The target is a CHRD domain-containing protein from Terriglobia.

Target sequence: MNKTKWEMACLRFAAALMLGLGVGWFGLPSLAQGGDTYKTRLSALPADAKTRPDLAGTGTVTATLSGTKLTVNGTFEGLKTNAVSAKLQNGIVAGVRGPAFADLTITKAMSGTITGSADLNPQQLQNLKKGGIYVQIYTEKPTDGTLWGWLQH

Starting binder, an 89-residue minibinder: SKEELLKALRERIEIVEKDESMTDYLYFIHYVIQLVEDVDDGLVSEDYVLENLDKLFEEYEKKIPKNKVKKKIKKQYKEVKKILEKYYQ

Structure prediction before any mutation:
Amino acid sequence: MNKTKWEMACLRFAAALMLGLGVGWFGLPSLAQGGDTYKTRLSALPADAKTRPDLAGTGTVTATLSGTKLTVNGTFEGLKTNAVSAKLQNGIVAGVRGPAFADLTITKAMSGTITGSADLNPQQLQNLKKGGIYVQIYTEKPTDGTLWGWLQH
Amino acid sequence: SKEELLKALRERIEIVEKDESMTDYLYFIHYVIQLVEDVDDGLVSEDYVLENLDKLFEEYEKKIPKNKVKKKIKKQYKEVKKILEKYYQ
């Protein structure tokens, strides 16, 4: 644990206490969604009777857009079988699965990391901004996909 | 409370998941749940969800067949929308 980050946070907090009114930036809009950064949780695909026993796991993904290049970094854990692949997929619309367009590198285990990048064409770029691009993790079971997450800006 | 919201949404999932004709809608409602969780993580605003949910459903609805399955899906969507409106307003 890095103590220096803790000390800097404490100093800023103490300085704000002096005026009681705070600084004049209380009303500044929060741009919590970074301009070129997209994030999502990874969670299980919808279960049915066949897939329910094998659907498990969670994860997170951060994707950074620079120009047309989307760079993906993430982690996952809690799978019931090993990961075999991860893909960027172009949803037909937000929430409706579509075709994969890029392979990502994934730790082929029950937990690990996801990394990769893709150059987006104009339709994919527009779809990303509408929340229509998702990451999907495939495992040994079920074979049609196990975790997914729709990149949010 | 958020726990009550997620419980209500998951109850809607339990109703839908038993009906194989509604599998595509099951994917849409799971996407909505991810949006709710993203609001909690500060990745998406509540206003964005409410302002865009009908537009998202309209785009989804264009993808489902025209028949009584579409009617069932619209009914279920209206219930989910009521739950979200109650929680976020």

All structures and binding outcomes here are computer predictions, with nothing measured in the lab.

## Candidate 1: L35I

L35I versus the starting design, in predicted binding: advantage to the starting design. L35, on the binder's second helix, rests against the target's Q152. Isoleucine is just as greasy but branches closer to the backbone, which may fit this spot less well. The candidate has no reliable bound pose.

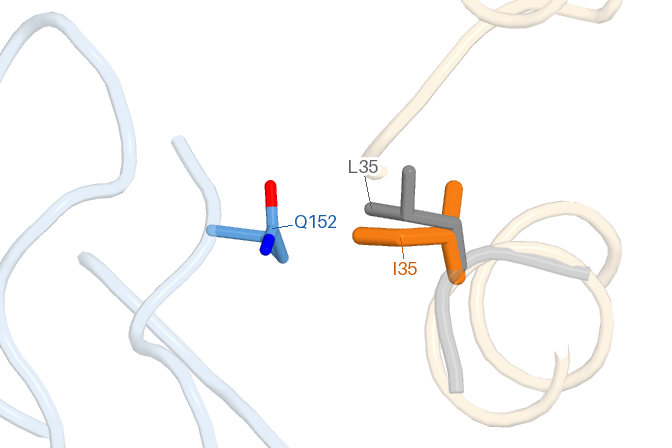
L35I beside target Q152, overlaid on the earlier pose, with the old side chain in gray, the new one in orange and target residues in blue. Each close-up shows one of several predicted models, with close polar atoms joined by dashes; the text follows the consensus of the predictions, so the two can differ.

## Candidate 2: Y31S

Due to Y31S, the predicted interaction is badly undermined. One helical turn from L35, the binder's Y31 lies against target A94, G95 and W150. Small residues like alanine and glycine leave room for a flat ring to approach the backbone. Serine probably cannot cover that surface, and no convincing complex emerges.

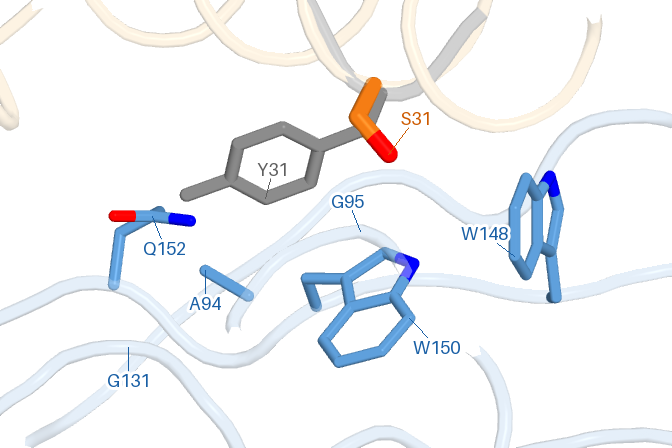
Y31S overlaid on the earlier pose, near target A94, G95 and W150.

## Candidate 3: Y27V

Consider Y27V, which is expected to worsen binding sharply. Y27, also on the second helix, nestles against target L45, P46, R97 and W148 and hydrogen-bonds to R97. Valine is short and has no ring, so it likely leaves much of this patch bare. Its docking is uncertain.

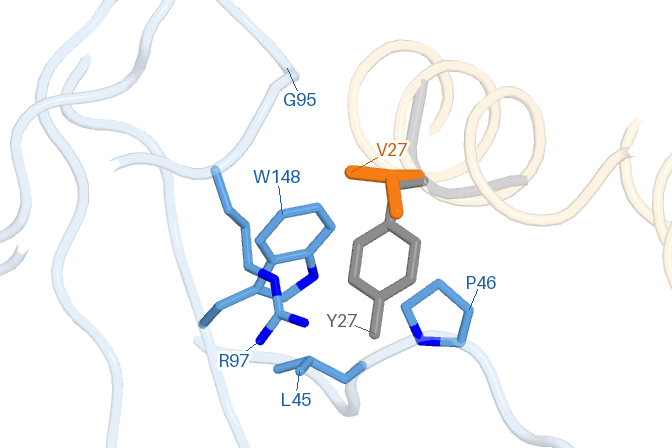
Y27V overlaid on the earlier pose, among target L45, P46, R97 and W148.

## Candidate 4: Y27F and Q34I

The Y27F and Q34I candidate probably binds the target far worse. Phenylalanine keeps the ring at binder position 27 but lacks the hydroxyl. Isoleucine removes the amide through which Q34 hydrogen-bonds to target S43 and the backbone of W148. With no dependable pose, this candidate alone cannot tell us which loss matters.

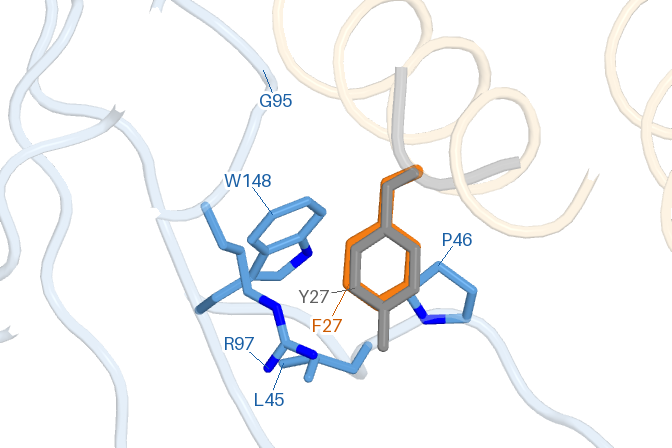
Y27F overlaid on the earlier pose, beside target P46, R97 and W148.

## Candidate 5: E17A and L43K

E17A with L43K versus the current lead, still the starting design: a large predicted advantage to the lead. E17, on the binder's first helix, forms a salt bridge with target R52, which alanine cannot make. L43, in a binder loop, touches target K39 and T40, so a lysine there would bring like charges together. Either change could explain why the binder finds no clear placement.

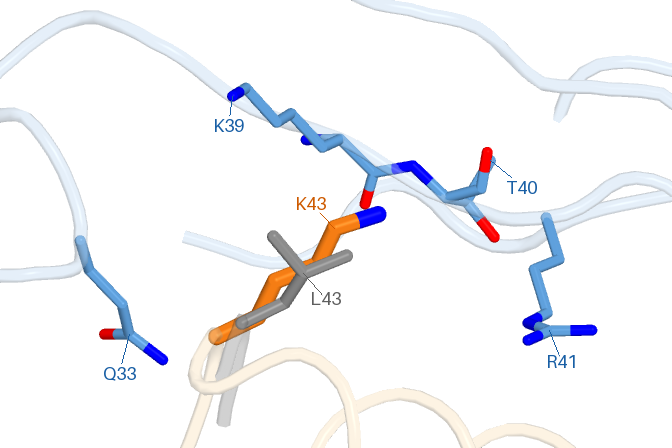
L43K overlaid on the earlier pose, near target K39, T40 and R41.

## Candidate 6: H30I and Q34F

Due to H30I and Q34F, the modelled interaction is severely weakened. The binder gives up the H30 ring that leans on target P46, and again loses Q34's hydrogen bonds to S43 and the W148 backbone. Phenylalanine may crowd those polar groups without satisfying them, but the pose is unreliable and the two effects cannot be separated.

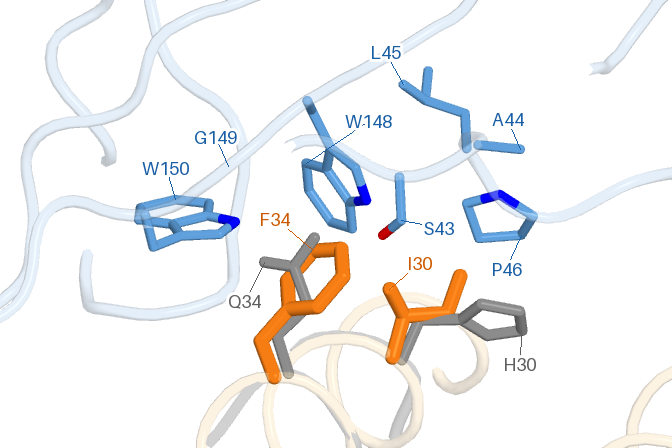
Q34F and H30I overlaid on the earlier pose, near target S43, P46 and W148.

## Candidate 7: K63L

Consider K63L, which is predicted to improve binding. K63, on the binder's third helix, touches target I92. Leucine keeps that contact and extends it to V93 and V96. This target loop is hydrophobic, so a branched hydrocarbon plausibly suits it better than a flexible chain with a charged tip. K63L is carried forward in the new lead.

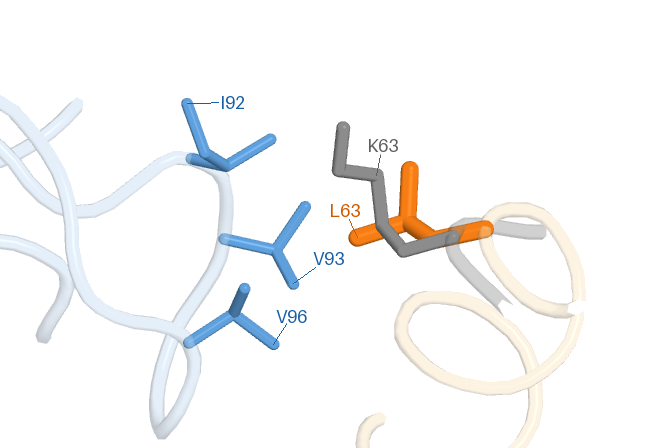
K63L against target I92, V93 and V96.

## Candidate 8: Y31S and E37H

The Y31S and E37H candidate probably binds much worse than the current lead. Serine again strips the ring from target A94, G95 and W150, while histidine removes the negative charge behind binder E37's salt bridge with target R41. No trustworthy pose results. Y31S was already very costly alone, so we learn little about E37H.

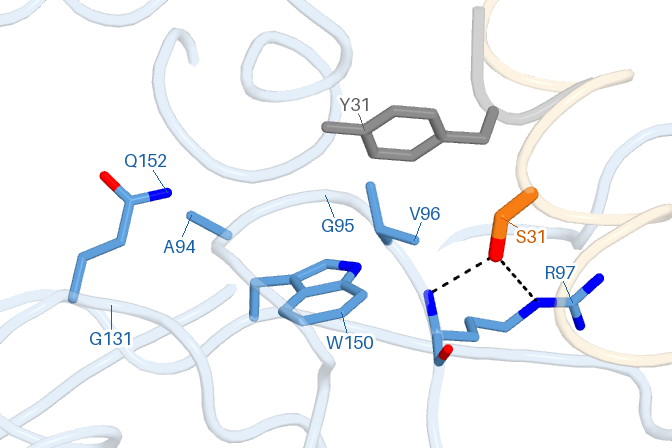
Y31S near target A94, G95 and W150.

## Candidate 9: Y31I

Y31I versus the current lead, in computed binding: the lead wins by a wide margin. Isoleucine offers more hydrophobic surface than serine, yet this binder also fails to settle on the target. The patch at A94, G95 and W150 seems to need tyrosine's shape as well as its greasiness.

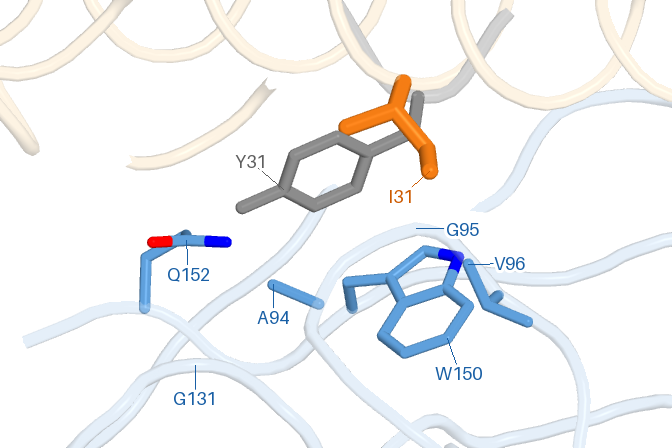
Y31I overlaid on the earlier pose, facing target A94, G95 and W150.

## Candidate 10: Y27W

Due to Y27W, the predicted interaction suffers greatly. Tryptophan still touches target L45, P46, R97 and W148, but the hydrogen bond to R97 disappears and the binder shifts. The larger ring system may fit only by displacing the rest of the interface.

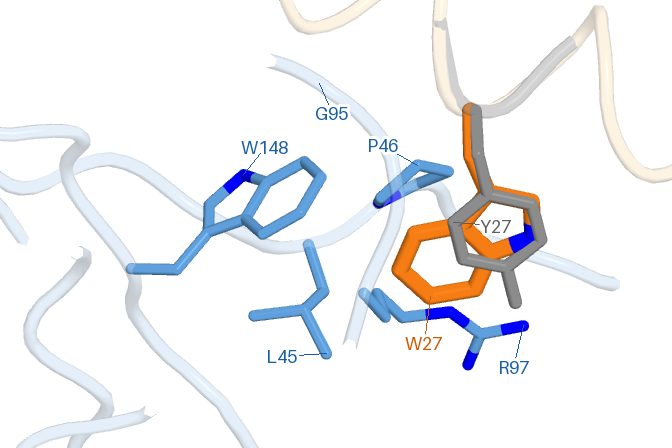
Y27W among target L45, P46, R97 and W148, with the old binder overlaid on the new pose.

## Candidate 11: V32I and E59D

Consider V32I with E59D, a pair expected to strengthen binding. Binder position 32, on the second helix, has no consistent target contact as either valine or isoleucine. On the third helix, the shorter D59 touches target V93 just as E59 did. Elsewhere, binder Y31 gains a hydrogen bond to target Q152. A subtle repacking may be responsible, but the local contacts don't explain the gain, and neither change can claim it alone. Both join K63L in the lead.

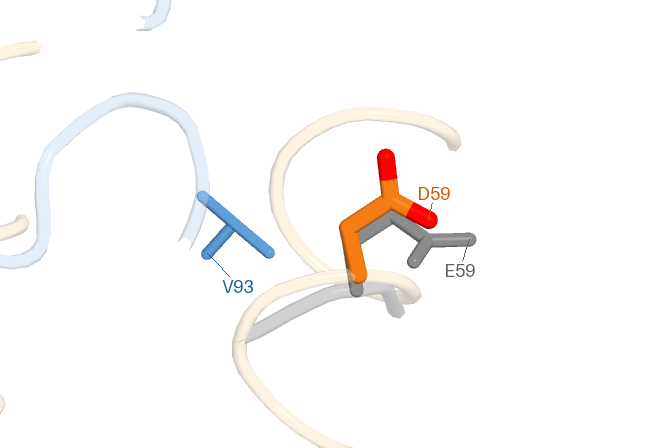
E59D beside target V93.

## Candidate 12: Y31W

The Y31W candidate probably binds far more weakly. In the current lead, Y31 both covers target A94, G95 and W150 and hydrogen-bonds to Q152. Tryptophan is aromatic, but it is wider and holds its polar group in a different place. It yields no credible pose, suggesting a site closely matched to tyrosine.

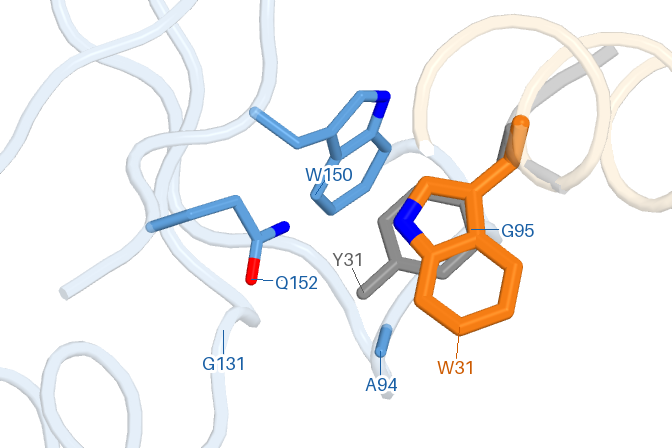
Y31W overlaid on the earlier pose, near target G95, W150 and Q152.

## Candidate 13: Y27F

Y27F versus the current lead, in predicted binding: roughly a tie. Phenylalanine keeps the contacts with target L45, P46, R97 and W148, though the pose moves and the hydrogen bond to R97 is gone. A ring of this size apparently matters more than the hydroxyl. That casts suspicion on Q34I in candidate 4, although the lead has changed since then. The lead keeps Y27.

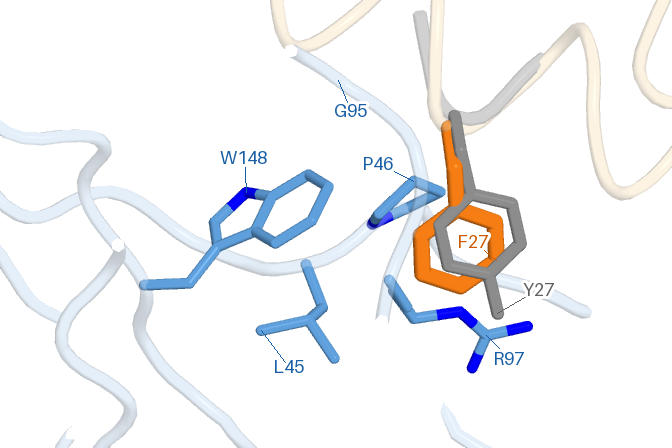
Y27F among target L45, P46, R97 and W148.

## Candidate 14: Y27A and Y60L

Due to Y27A and Y60L, the computed interaction is heavily undermined. A27 only grazes target G95 and W148. On the third helix, Y60 had rested on target V96, whereas L60 merely brushes V93 and V96. The binder shifts, losing L26's contact with target P46 and Q34's bond to the W148 backbone. New hydrogen bonds, from binder Y31 to the target's G131 backbone and from Q34 to target T40, evidently do not compensate. Either missing ring could contribute.

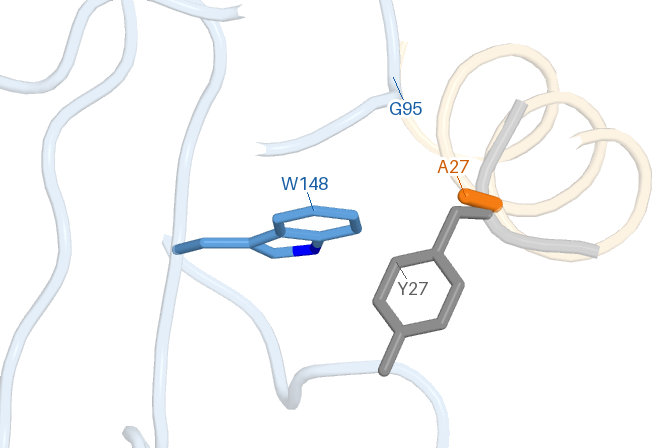
Y27A near target G95 and W148, with the old binder overlaid on the new pose.

## Candidate 15: V44Y

Consider V44Y, which tends to worsen binding in the prediction. Tyrosine at this binder loop position touches target Q152, as valine did. Binder Y31 gains a hydrogen bond to the target's G131 backbone, but neighboring L43 loses touch with target K39. The extra bulk may nudge the loop out of place.

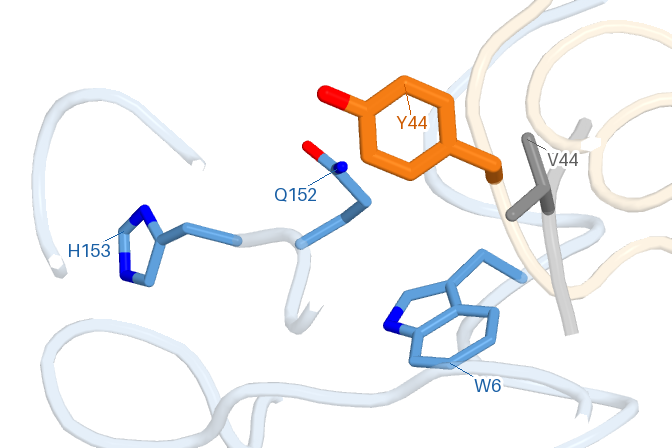
V44Y near target W6, Q152 and H153.

## Candidate 16: Y31I and Q34Y

The Y31I and Q34Y candidate probably binds much worse. Isoleucine gives up Y31's ring and its bond to target Q152. Tyrosine replaces a glutamine that, in the current lead, hydrogen-bonds to target S43 and the backbones of W148 and W150. No believable pose forms. Y31I was damaging alone, so the most we can say of Q34Y is that it offers no rescue.

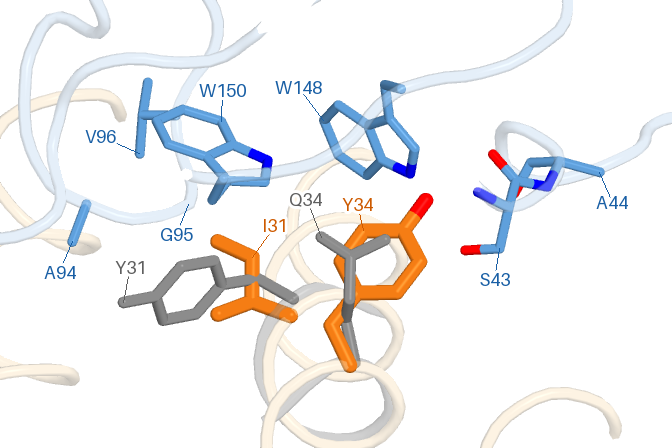
Q34Y and Y31I overlaid on the earlier pose, near target S43, G95, W148 and W150.

## Candidate 17: N52R

N52R versus the current lead, in predicted binding: advantage to the candidate. The binder's N52, on the third helix, has no lasting contact with the target. The longer arginine hydrogen-bonds to target Q152 and the backbone of K130, so reach is a likely reason for the gain. Binder F28 now meets target G95, and Y31 touches target G131 and bonds to its backbone, although Y27 lets go of target L45. N52R is carried forward.

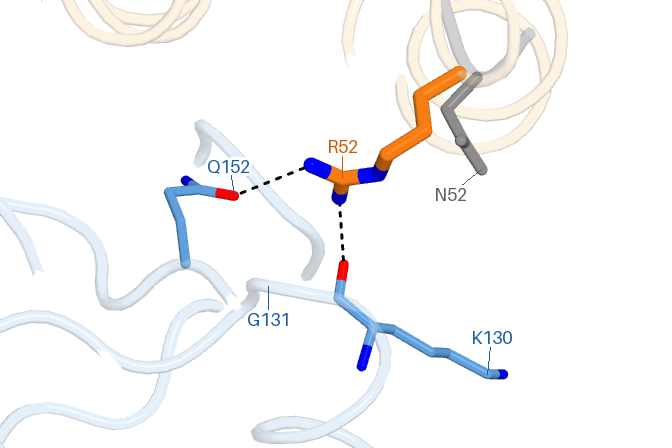
N52R with target K130, G131 and Q152, with the old binder overlaid on the new pose.

## Candidate 18: Y60V

Due to Y60V, the modelled interaction is greatly weakened. Where binder Y60 sat against target V96, valine only skims V93, A94 and V96. The binder also loses the contacts of L26 with target P46, F28 with G95 and Y31 with G131. The large ring may brace the wider interface, which would also fit the result with leucine in candidate 14.

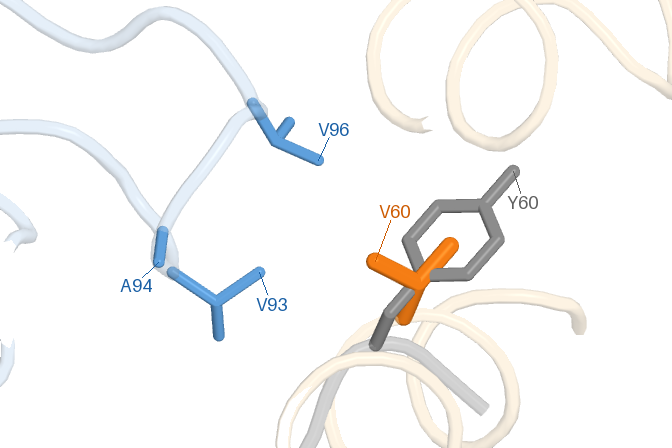
Y60V near target V93, A94 and V96.

## The final design

Candidate 17 is the best overall. It carries V32I, N52R, E59D and K63L, has a confidently modelled interface, and is predicted to bind far better than the starting design.

Final sequence: SKEELLKALRERIEIVEKDESMTDYLYFIHYIIQLVEDVDDGLVSEDYVLERLDKLFEDYEKLIPKNKVKKKIKKQYKEVKKILEKYYQ

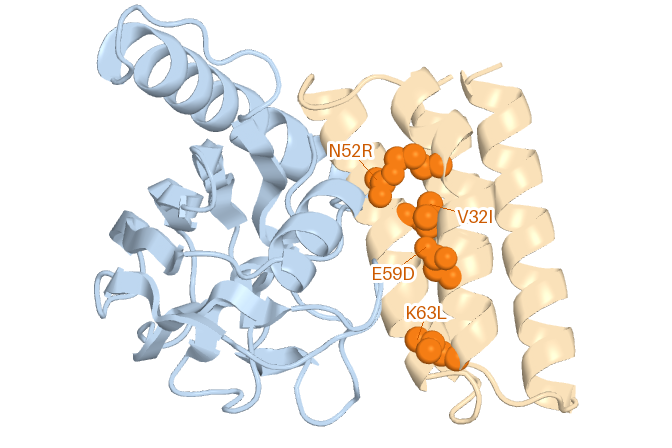
The final complex, with the target in pale blue, the binder in pale orange and side chains that differ from the start as orange spheres.

## What this target wants

The predictions favor an aromatic core on the binder's second helix. Position 31 prefers tyrosine, lying across target A94, G95, G131 and W150 and hydrogen-bonding nearby. Position 27 accepts tyrosine or phenylalanine against target P46, R97 and W148. Glutamine looks worth keeping at 34, facing target S43 and the W148 backbone, though it was never changed alone.

On the third helix, they favor tyrosine at 60 and leucine at 63 against the hydrophobic loop of target I92, V93 and V96, plus arginine at 52 to reach target Q152 and the K130 backbone. I32 and D59 are supported only as a pair. Binder E37, D38 and D41 surround target R41, a sensible charge match that no candidate tests in isolation.

The predictions argue against small or branched side chains at 27, 31 and 60, tryptophan at 27 or 31, isoleucine at 35 and tyrosine at 44. They favor preserving the rings that already fit and adding well-matched contacts around them.